# Mutational analysis of a nanobody designed against an Spx/MgsR family protein

The starting design was a 121-residue nanobody (VHH) modelled against a largely helical surface of an Spx/MgsR family RNA polymerase-binding regulatory protein from Carnobacteriaceae. Nothing was measured; all structures and outcomes described here were computed.

Target sequence: MEVYTHLTCSTAKRALKWLDSQGYTYHTHNIKEETPDRAFFEYVLKEKGMPVKKVLNTSGEKYKALGLKDKLDTLSIDEVIDLLVSDGMLIKRPVIIEGALFSFGAKEVTLEEAWGK

Starting design: QVQLVESGGGSVQAGGSLRLSCAASGVTSGISIMGWFRQAPGKQREFVAAIGWRSGSTYYADSVKGRFTITRDNAKNTMYLQMDSLKPEDTAVYYCNAVARRGRRGLEAYWGQGTQVTVSS

Structure prediction before any mutation:
């Protein structure tokens, strides 16, 4: 199980604590330094058809600083993937990946649906 | 060191046309998006138009739709804004904007110094 997150975020810490409570073992990656690869985002956005707004950190400072609210409708899915792999602060966190299963964000309902036993 | 240089600003009578250019230099990791913003005196800066650099897909503010056309030349790293049927309300400083990678990772927004457009009634 691979977890991509910003480790100083209290929301991320709560999600990791939830995974621990379920008995998961995982490796953590600092999303500022390392993102999931392009193939993962192609799988998520193209094959699984996940909405781009559920993958992007739309409330985040980087999203706001780049002015993406005004520009998002200009972009193709491939151009959105280009942004996500170029700057991990644009990705909704945590990203949890195990084989073909994945989740974005720390909402308990999201974690229960994807990883609940 | 990404630099954006606008040109083509000036004064024109209402109903006239101007073409703005924005040349990007120092772009080693590639441009993701370019666009135009404008600011009139005492007003907030407002979005005008944007273009996805790879796709060429465009998006316009309602106030300029049908009068302004954004284009790009990927080979020259240059964006253009054709401004037709100009109105006094279009009077502003026009700023070029780019979203591009800084080095091997991280995205930044870059801004030109601006070019004045003045439309006389």
């Amino acid at each position: 199980m691979e977890v991509y997150t910003h480790l100083t975020c209290s929301t991320a810490k709560r999600a990791l604590k939830w995974l621990d409570s379920q008995g998961y073992t995982y490796h953590t990656h600092n999303i500022k330094e390392e993102t999931p690869d392009r193939a993962f985002f192609e799988y998520v956005l193209k094959e699984k058809g996940m909405p781009v707004k559920k993958v992007l950190n739309t409330s985040g400072e980087k999203y706001k600083a780049l002015g993406l609210k005004d520009k998002l409708d200009t972009l193709s899915i491939d151009e959105v993937i280009d942004l996500l792999v170029s700057d991990g602060m644009l990705i909704k966190r945590p990203v949890i990946i195990e084989g073909a299963l994945f989740s974005f964000g720390a909402k308990e309902v999201t974690l229960e649906e994807a990883w609940g036993k | 060191q990404v630099q954006l240089v606008e040109s083509g600003g000036g004064s024109v009578q209402a109903g006239g046309s101007l073409r703005l250019s924005c040349a990007a230099s120092g772009v080693t990791s590639g441009i993701s998006i370019m666009g135009w913003f404008r600011q009139a005196p005492g007003k907030q800066r407002e979005f005008v138009a944007a273009i996805g650099w790879r796709s060429g897909s465009t998006y316009y503010a309602d106030s300029v739709k049908g009068r302004f056309t954004i284009t790009r030349d990927n080979a020259k790293n240059t964006m253009y804004l054709q401004m037709d049927s100009l109105k006094p309300e279009d009077t502003a400083v026009y700023y070029c904007n780019a979203v591009a990678r800084r080095g091997r990772r991280g995205l930044e927004a870059y801004w030109g110094q601006g070019t004045q457009v003045t439309v006389s009634s």

Residues are numbered sequentially along each chain, without an antibody numbering scheme. In the binder's CDR3, Leu107 lay against target Leu66, Leu83, Ser86 and Asp87, and Glu108 formed a salt bridge with target Lys62. CDR2 met target Thr74 and the acidic residues Asp78, Glu79 and Asp82, while Ile33 of CDR1 rested on target Lys71 and Leu75. Framework residues Phe37 and Phe47 touched target Lys71 and Asp70, respectively.

In each round, a script mutated the best design so far, termed the working design, and the variant was compared with it.

## Round 1: Gly106Leu

The complex formed with the binder bearing Gly106Leu was predicted to be far looser than with the starting design. In CDR3, Gly106 had shared a backbone-to-backbone hydrogen bond with target Ser86. The variant could not be placed reliably on the target, perhaps because a branched, nonpolar side chain was hard to accommodate there. Glycine was retained.

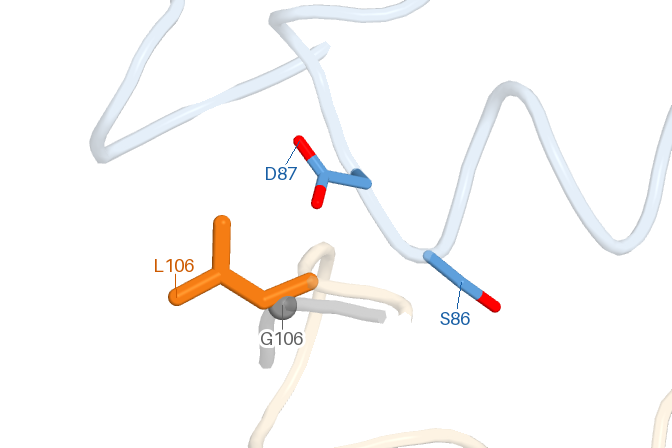
Gly106Leu overlaid on the earlier design's pose, with the old residue in gray, the new side chain in orange and target Ser86 and Asp87 in blue. Only one of the repeated predictions is pictured each time, with dashes for its possible hydrogen bonds; some don't hold up in repeat predictions, and the text doesn't count them.

## Round 2: Ile33Leu and Leu107Phe

Ile33Leu and Leu107Phe were assessed together, and the computed verdict was a large loss. Binder Ile33 had contacted target Lys71 and Leu75, and binder Leu107 the patch around target Leu66 and Leu83. No dependable binding mode emerged, and the pair was discarded. Both mutations preserved hydrophobicity, suggesting that shape mattered at one or both sites.

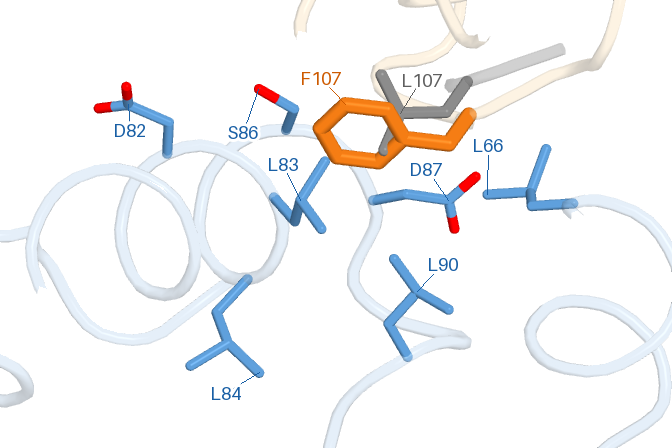
Leu107Phe overlaid on the earlier design's pose, near target Leu66, Leu83, Ser86 and Asp87.

## Round 3: Tyr59Gln

The predicted effect of Tyr59Gln was to improve binding. In CDR2, Tyr59 had leaned against Thr74 on a target helix. Glutamine kept that contact and added hydrogen bonds to the threonine's side chain and backbone, so a flexible amide probably suited this polar site better than the ring. The variant became the working design.

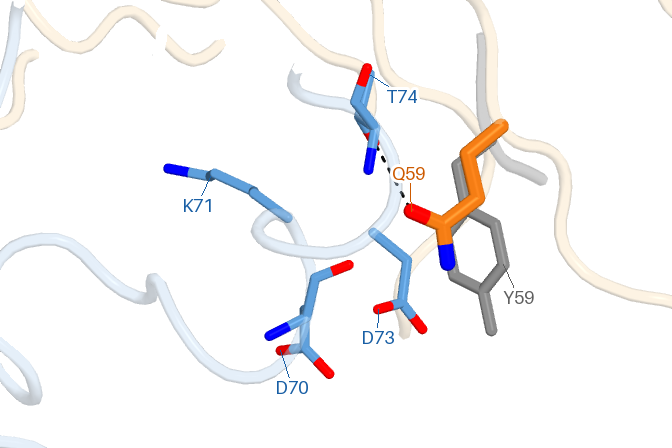
Tyr59Gln with target Asp70, Lys71, Asp73 and Thr74.

## Round 4: Arg54Tyr

Introducing Arg54Tyr lowered the binder's predicted affinity. Although near the like-charged target Arg38, this CDR2 arginine had formed a salt bridge with target Asp82, bonded to the Asp78 backbone and lain along Glu79. Tyrosine kept only the backbone hydrogen bond to Glu79, and plausibly matched the acidic patch less well. Binder Gln59 also lost its hydrogen bonds to target Thr74, which binder Ser57 now touched. Arginine was retained.

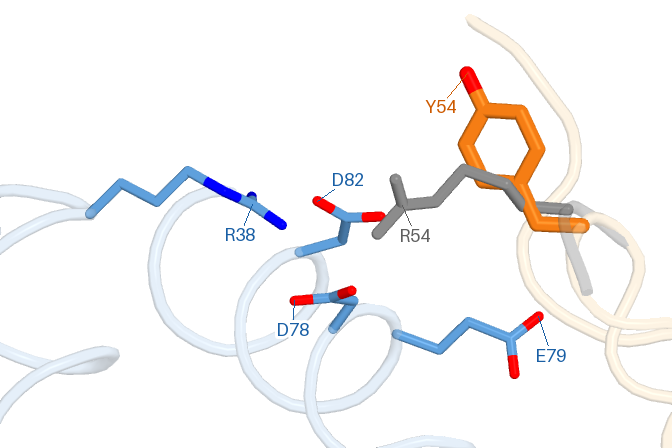
Arg54Tyr with target Arg38, Asp78, Glu79 and Asp82.

## Round 5: Ile33Asp and Ile51Thr

With Ile33Asp and Ile51Thr, the complex was expected to be much looser than with the working design. Binder Ile33 had rested on target Lys71 and Leu75, whereas Ile51 of CDR2 only grazed target Thr74. The variant had no credible docked position and was dropped. A charge within a nonpolar contact may have been costly, but the mutations were not tested separately.

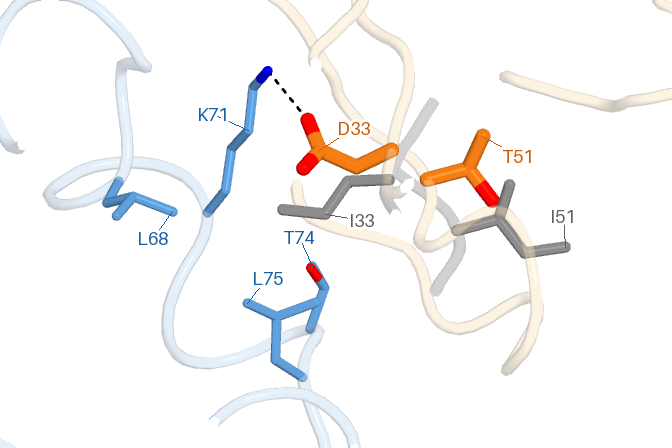
Ile33Asp and Ile51Thr with target Leu68, Lys71, Thr74 and Leu75.

## Round 6: Ile51Phe

For Ile51Phe, the computed verdict was neutral. Like isoleucine, phenylalanine scarcely reached target Thr74. Binder Val99 gained contact with target Lys71, while hydrogen bonds from binder Arg54 and Gln59 to target Asp78 and Thr74, respectively, disappeared. These shifts may have offset one another, and the mutation was not adopted.

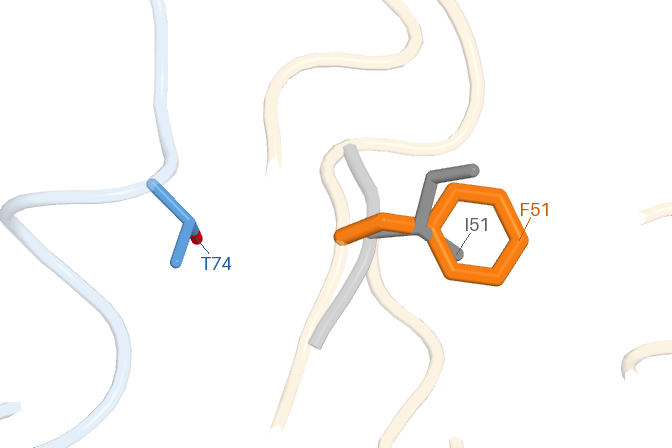
Ile51Phe with target Thr74.

## Round 7: Gln59Ser and Arg105Ile

Together, Gln59Ser and Arg105Ile improved predicted binding. Binder Ser59 still touched and hydrogen-bonded to target Thr74, though no longer to its backbone. In the working design, Arg105 of CDR3 had bonded to the backbone of target Val85; isoleucine instead lay against Glu33 in a target loop. These contacts did not clearly explain the gain, and neither mutation could be credited alone. Both were carried forward.

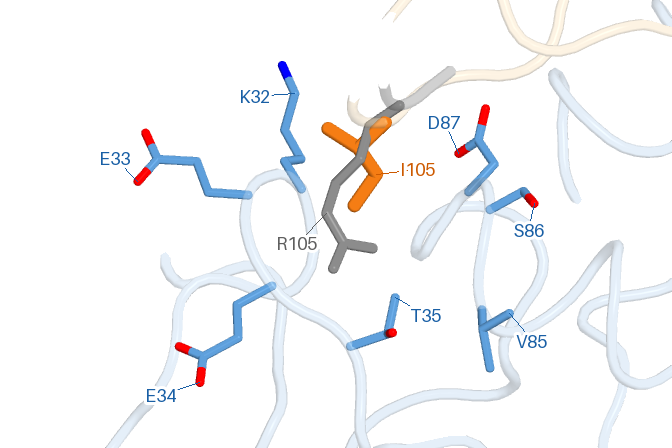
Arg105Ile with target Glu33, Glu34, Val85 and Ser86.

## Round 8: Ala109Tyr

Introducing Ala109Tyr sharply lowered the modelled affinity. The methyl group of this CDR3 alanine had sat against Leu66 on a target helix. With tyrosine, the binder found no convincing placement, possibly because the ring needed more room than the site offered. Alanine was retained.

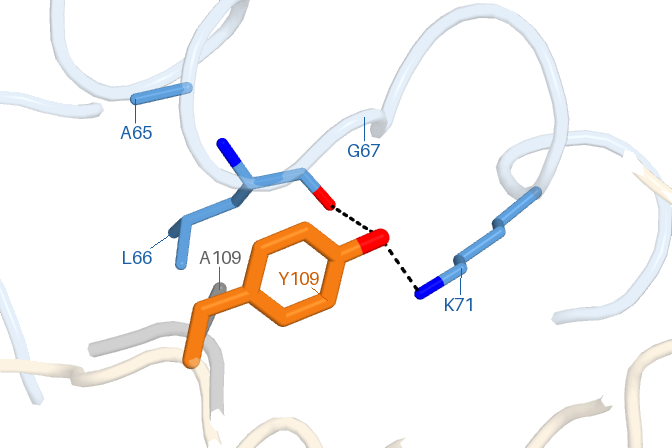
Ala109Tyr with target Ala65, Leu66, Gly67 and Lys71.

## Round 9: Arg104Leu and Leu107Glu

The binder bearing Arg104Leu and Leu107Glu was predicted to form a far looser complex. Within CDR3, Arg104 had made no persistent target contact, whereas Leu107 had engaged target Leu66, Leu83, Ser86 and Asp87. The variant's position was uncertain, and it was discarded. A carboxylate beside leucines and an aspartate seemed the likelier cause, although Arg104Leu could have contributed.

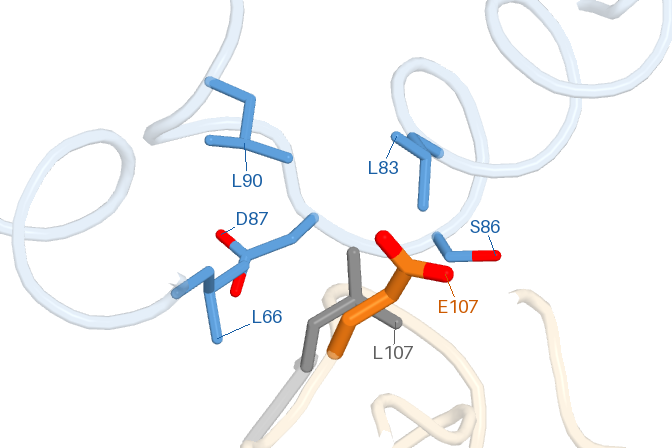
Leu107Glu overlaid on the earlier design's pose, near target Leu66, Leu83, Ser86 and Asp87.

## Round 10: Val99Met

Val99Met was evaluated as a loss in predicted binding. In CDR3, Val99 had touched target Leu66. Methionine also reached target Leu68 and Leu83, and binder Ile33 gained contact with target Thr74. The wider contact did not account for the loss, though confining a long, flexible side chain may have carried a cost. Valine was retained.

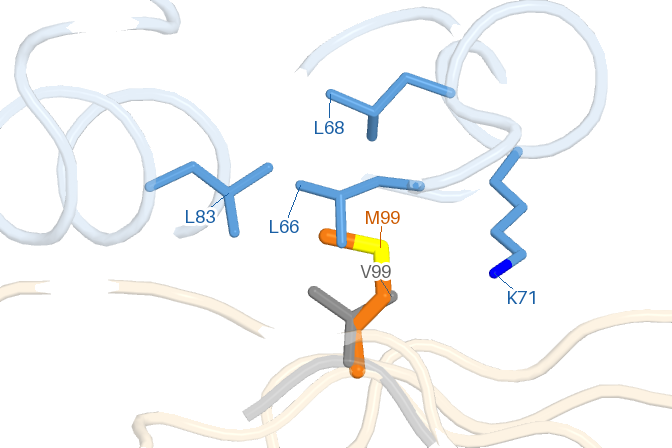
Val99Met with target Leu66, Leu68, Lys71 and Leu83.

## Round 11: Ser32Ile

Relative to the working design, Ser32Ile improved computed binding. Ser32 of CDR1 had only brushed target Glu79 and Leu83, whereas isoleucine settled against Asp82 and Leu83 on the same helix. The larger, nonpolar side chain probably covered hydrophobic surface that serine had left unused. The mutation entered the working design.

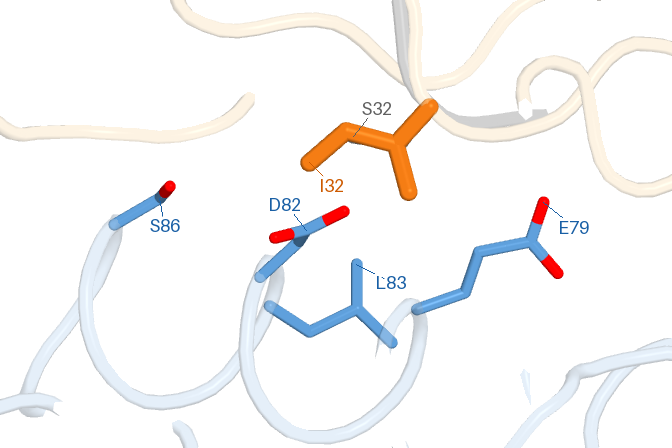
Ser32Ile with target Glu79, Asp82, Leu83 and Ser86.

## Round 12: Arg54Tyr

Introducing Arg54Tyr into the updated working design lowered its expected affinity. The backbone hydrogen bond to target Glu79 survived, but the packing against that residue and the salt bridge with target Asp82 were lost. No other contacts changed this time, which strengthened the inference from round 4 that the acidic patch favored arginine. The mutation was rejected.

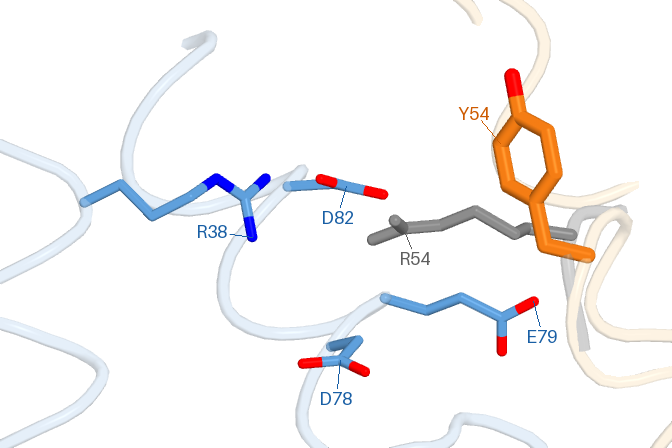
Arg54Tyr beside target Arg38, Asp78, Glu79 and Asp82.

## Round 13: Ser59Thr and Leu107Glu

The complex carrying Ser59Thr and Leu107Glu was modelled as much looser. Binder Thr59 preserved the interactions with target Thr74 and also touched Asp73. Binder Glu107 still met target Leu66, Leu83 and Ser86, but lost its backbone bond to Asp87 and brought a like charge near it. Elsewhere, binder Ile33 reached target Thr74, and binder Arg54 ceased to lie along target Glu79. Charge repulsion would fit both this result and round 9, although neither isolated Leu107Glu. Neither mutation was kept.

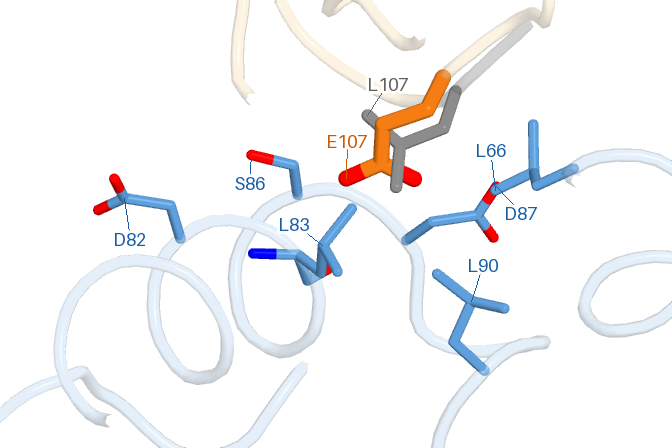
Leu107Glu with target Leu66, Leu83, Ser86 and Asp87.

## Round 14: Gly106Asn

The computed verdict on Gly106Asn was neutral. Asparagine preserved the backbone bond with target Ser86 and added a hydrogen bond to target Lys62, while binder Ile105 extended its contact to target Glu34 and Thr35. The position thus appeared to tolerate a compact polar side chain better than the leucine of round 1. With no net benefit, glycine stayed.

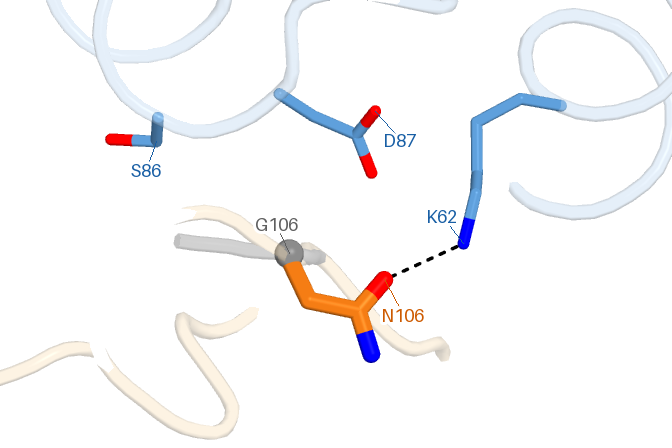
Gly106Asn with target Lys62, Ser86 and Asp87.

## Round 15: Val99Glu

The predicted effect of Val99Glu was to reduce binding greatly. Glutamate maintained contact with target Leu66 and formed a salt bridge with target Lys71. Stripping water from a carboxylate in this leucine-rich site presumably cost more than the ion pair returned. The working design was unchanged.

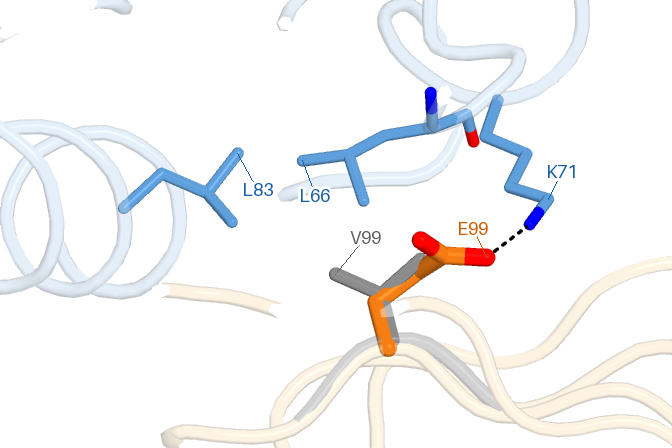
Val99Glu with target Leu66, Lys71 and Leu83.

## Round 16: Ile105Gln and Leu107Gly

Introducing Ile105Gln and Leu107Gly lowered predicted affinity by a wide margin. Binder Gln105 left target Glu33 and only skimmed Ser86. Binder Gly107 kept the backbone bond to target Lys62 but lost the bond to Asp87 and all of leucine's packing, and contacts around target Asp70, Thr74 and Glu79 also shifted. Lost nonpolar contact at either or both positions was a plausible cause. The pair was dropped.

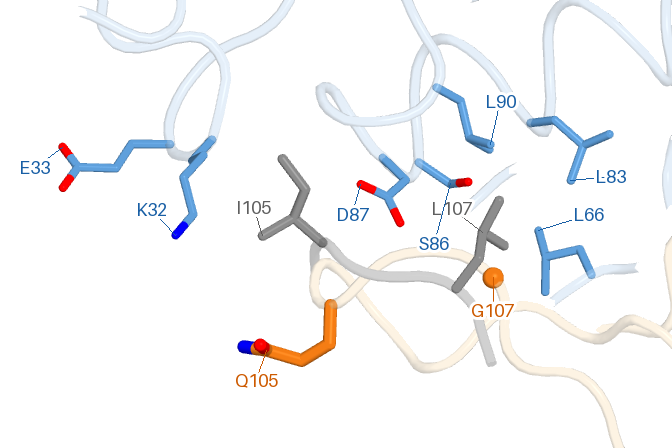
Leu107Gly and Ile105Gln with target Glu33, Leu66, Leu83, Ser86 and Asp87.

## Round 17: Ala50Asn and Leu107Thr

With Ala50Asn and Leu107Thr, the complex was predicted to be about as tight as with the working design. In CDR2, Asn50 kept alanine's contact with target Thr74 and bonded to the Asp70 backbone. Binder Thr107 gave up target Leu66, Leu83 and Ser86, but held its backbone bonds and added a side-chain hydrogen bond to Asp87. Framework Phe37 and Phe47 lost their contacts, while binder Ile33 reached target Thr74. The new polar bonds may have compensated for lost packing. The pair was not adopted.

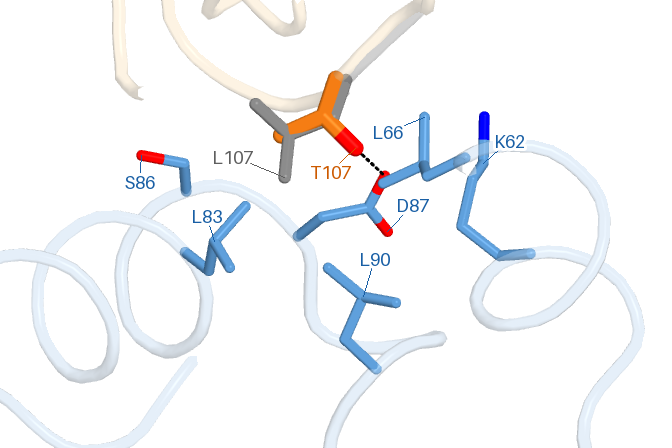
Leu107Thr with target Lys62, Leu66, Leu83, Ser86 and Asp87.

## Round 18: Gly52Leu

Gly52Leu was assessed as a large loss in computed binding. Gly52 of CDR2 had lain just within reach of target Thr74, Leu75 and Glu79, and leucine pressed against Leu75. Binder Ala50 and Ile105 gained contacts, but binder Ile32 and Ile33 parted from target Asp82 and Leu75, respectively, and binder Trp53 lost its backbone bond to target Glu79. The added bulk probably displaced its neighbors, and glycine was retained.

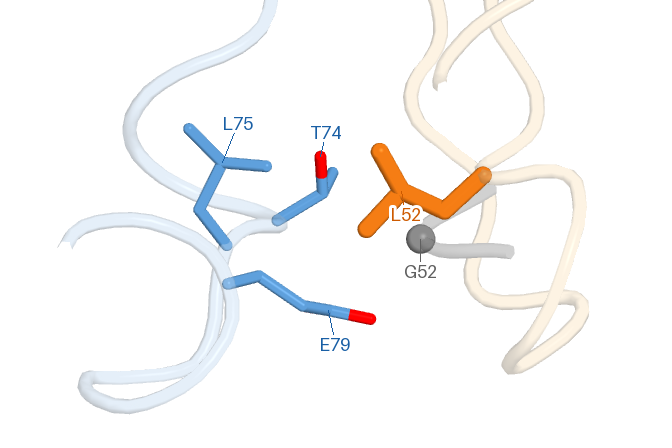
Gly52Leu with target Thr74, Leu75 and Glu79.

## Round 19: Ile32Ser and Ile105Arg

Ile32Ser and Ile105Arg, which restored the starting residues at both sites, greatly reduced predicted binding. Binder Ser32 gave up close contact with target Asp82 and Leu83, and binder Arg105 found no lasting partner in place of target Glu33, although binder Ile33 gained target Thr74. The result agreed with round 11 without isolating the role of position 105. Both isoleucines were kept.

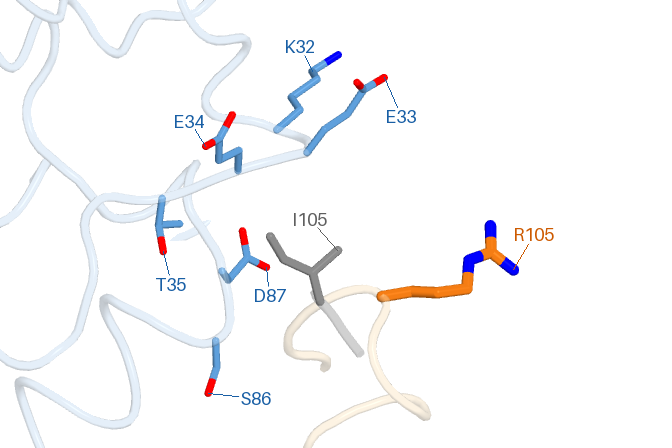
Ile105Arg with target Lys32, Glu33, Glu34 and Thr35.

## Final design and target preferences

The best design overall was that of round 11, which differed from the start by Ser32Ile, Tyr59Ser and Arg105Ile. It was predicted to bind far better than the starting design, and its interface was modelled with confidence.

Final design: QVQLVESGGGSVQAGGSLRLSCAASGVTSGIIIMGWFRQAPGKQREFVAAIGWRSGSTSYADSVKGRFTITRDNAKNTMYLQMDSLKPEDTAVYYCNAVARRGRIGLEAYWGQGTQVTVSS

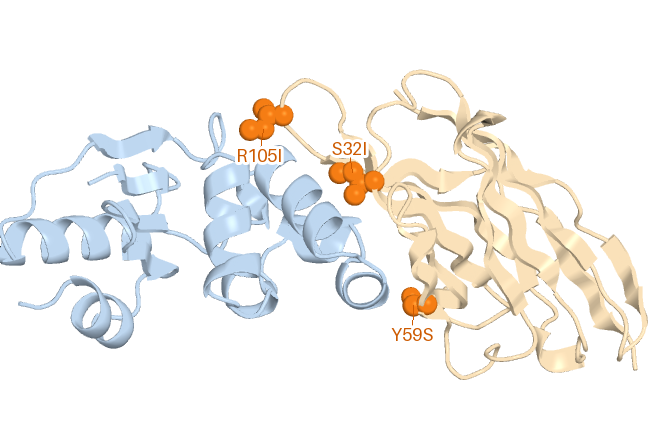
The final complex, with the target in pale blue, the binder in pale orange and side chains that differ from the start as orange spheres.

The predictions favored closely fitting aliphatic side chains over target Leu66, Leu75 and Leu83, supplied by binder Ile32, Ile33, Val99, Leu107 and Ala109. Threonine at binder position 107 was tolerated, but was tested only alongside Ala50Asn. Around this core, they favored binder Arg54 facing target Glu79 and Asp82, and a nonaromatic hydrogen-bonding residue at binder position 59 facing target Thr74. Binder Ile105, against target Glu33, was supported only by paired mutations. Polar links from binder Ser55, Asn97 and Glu108 to target Glu79, Lys71 and Lys62, respectively, persisted, but these positions were never varied.

The predictions disfavored leucine in place of binder Gly52 or Gly106, added bulk at positions 99 and 109, and variants with acidic residues at positions 33, 99 or 107. Additional contacts, even a salt bridge, did not by themselves improve predicted binding; the size and polarity of each side chain apparently had to suit its site.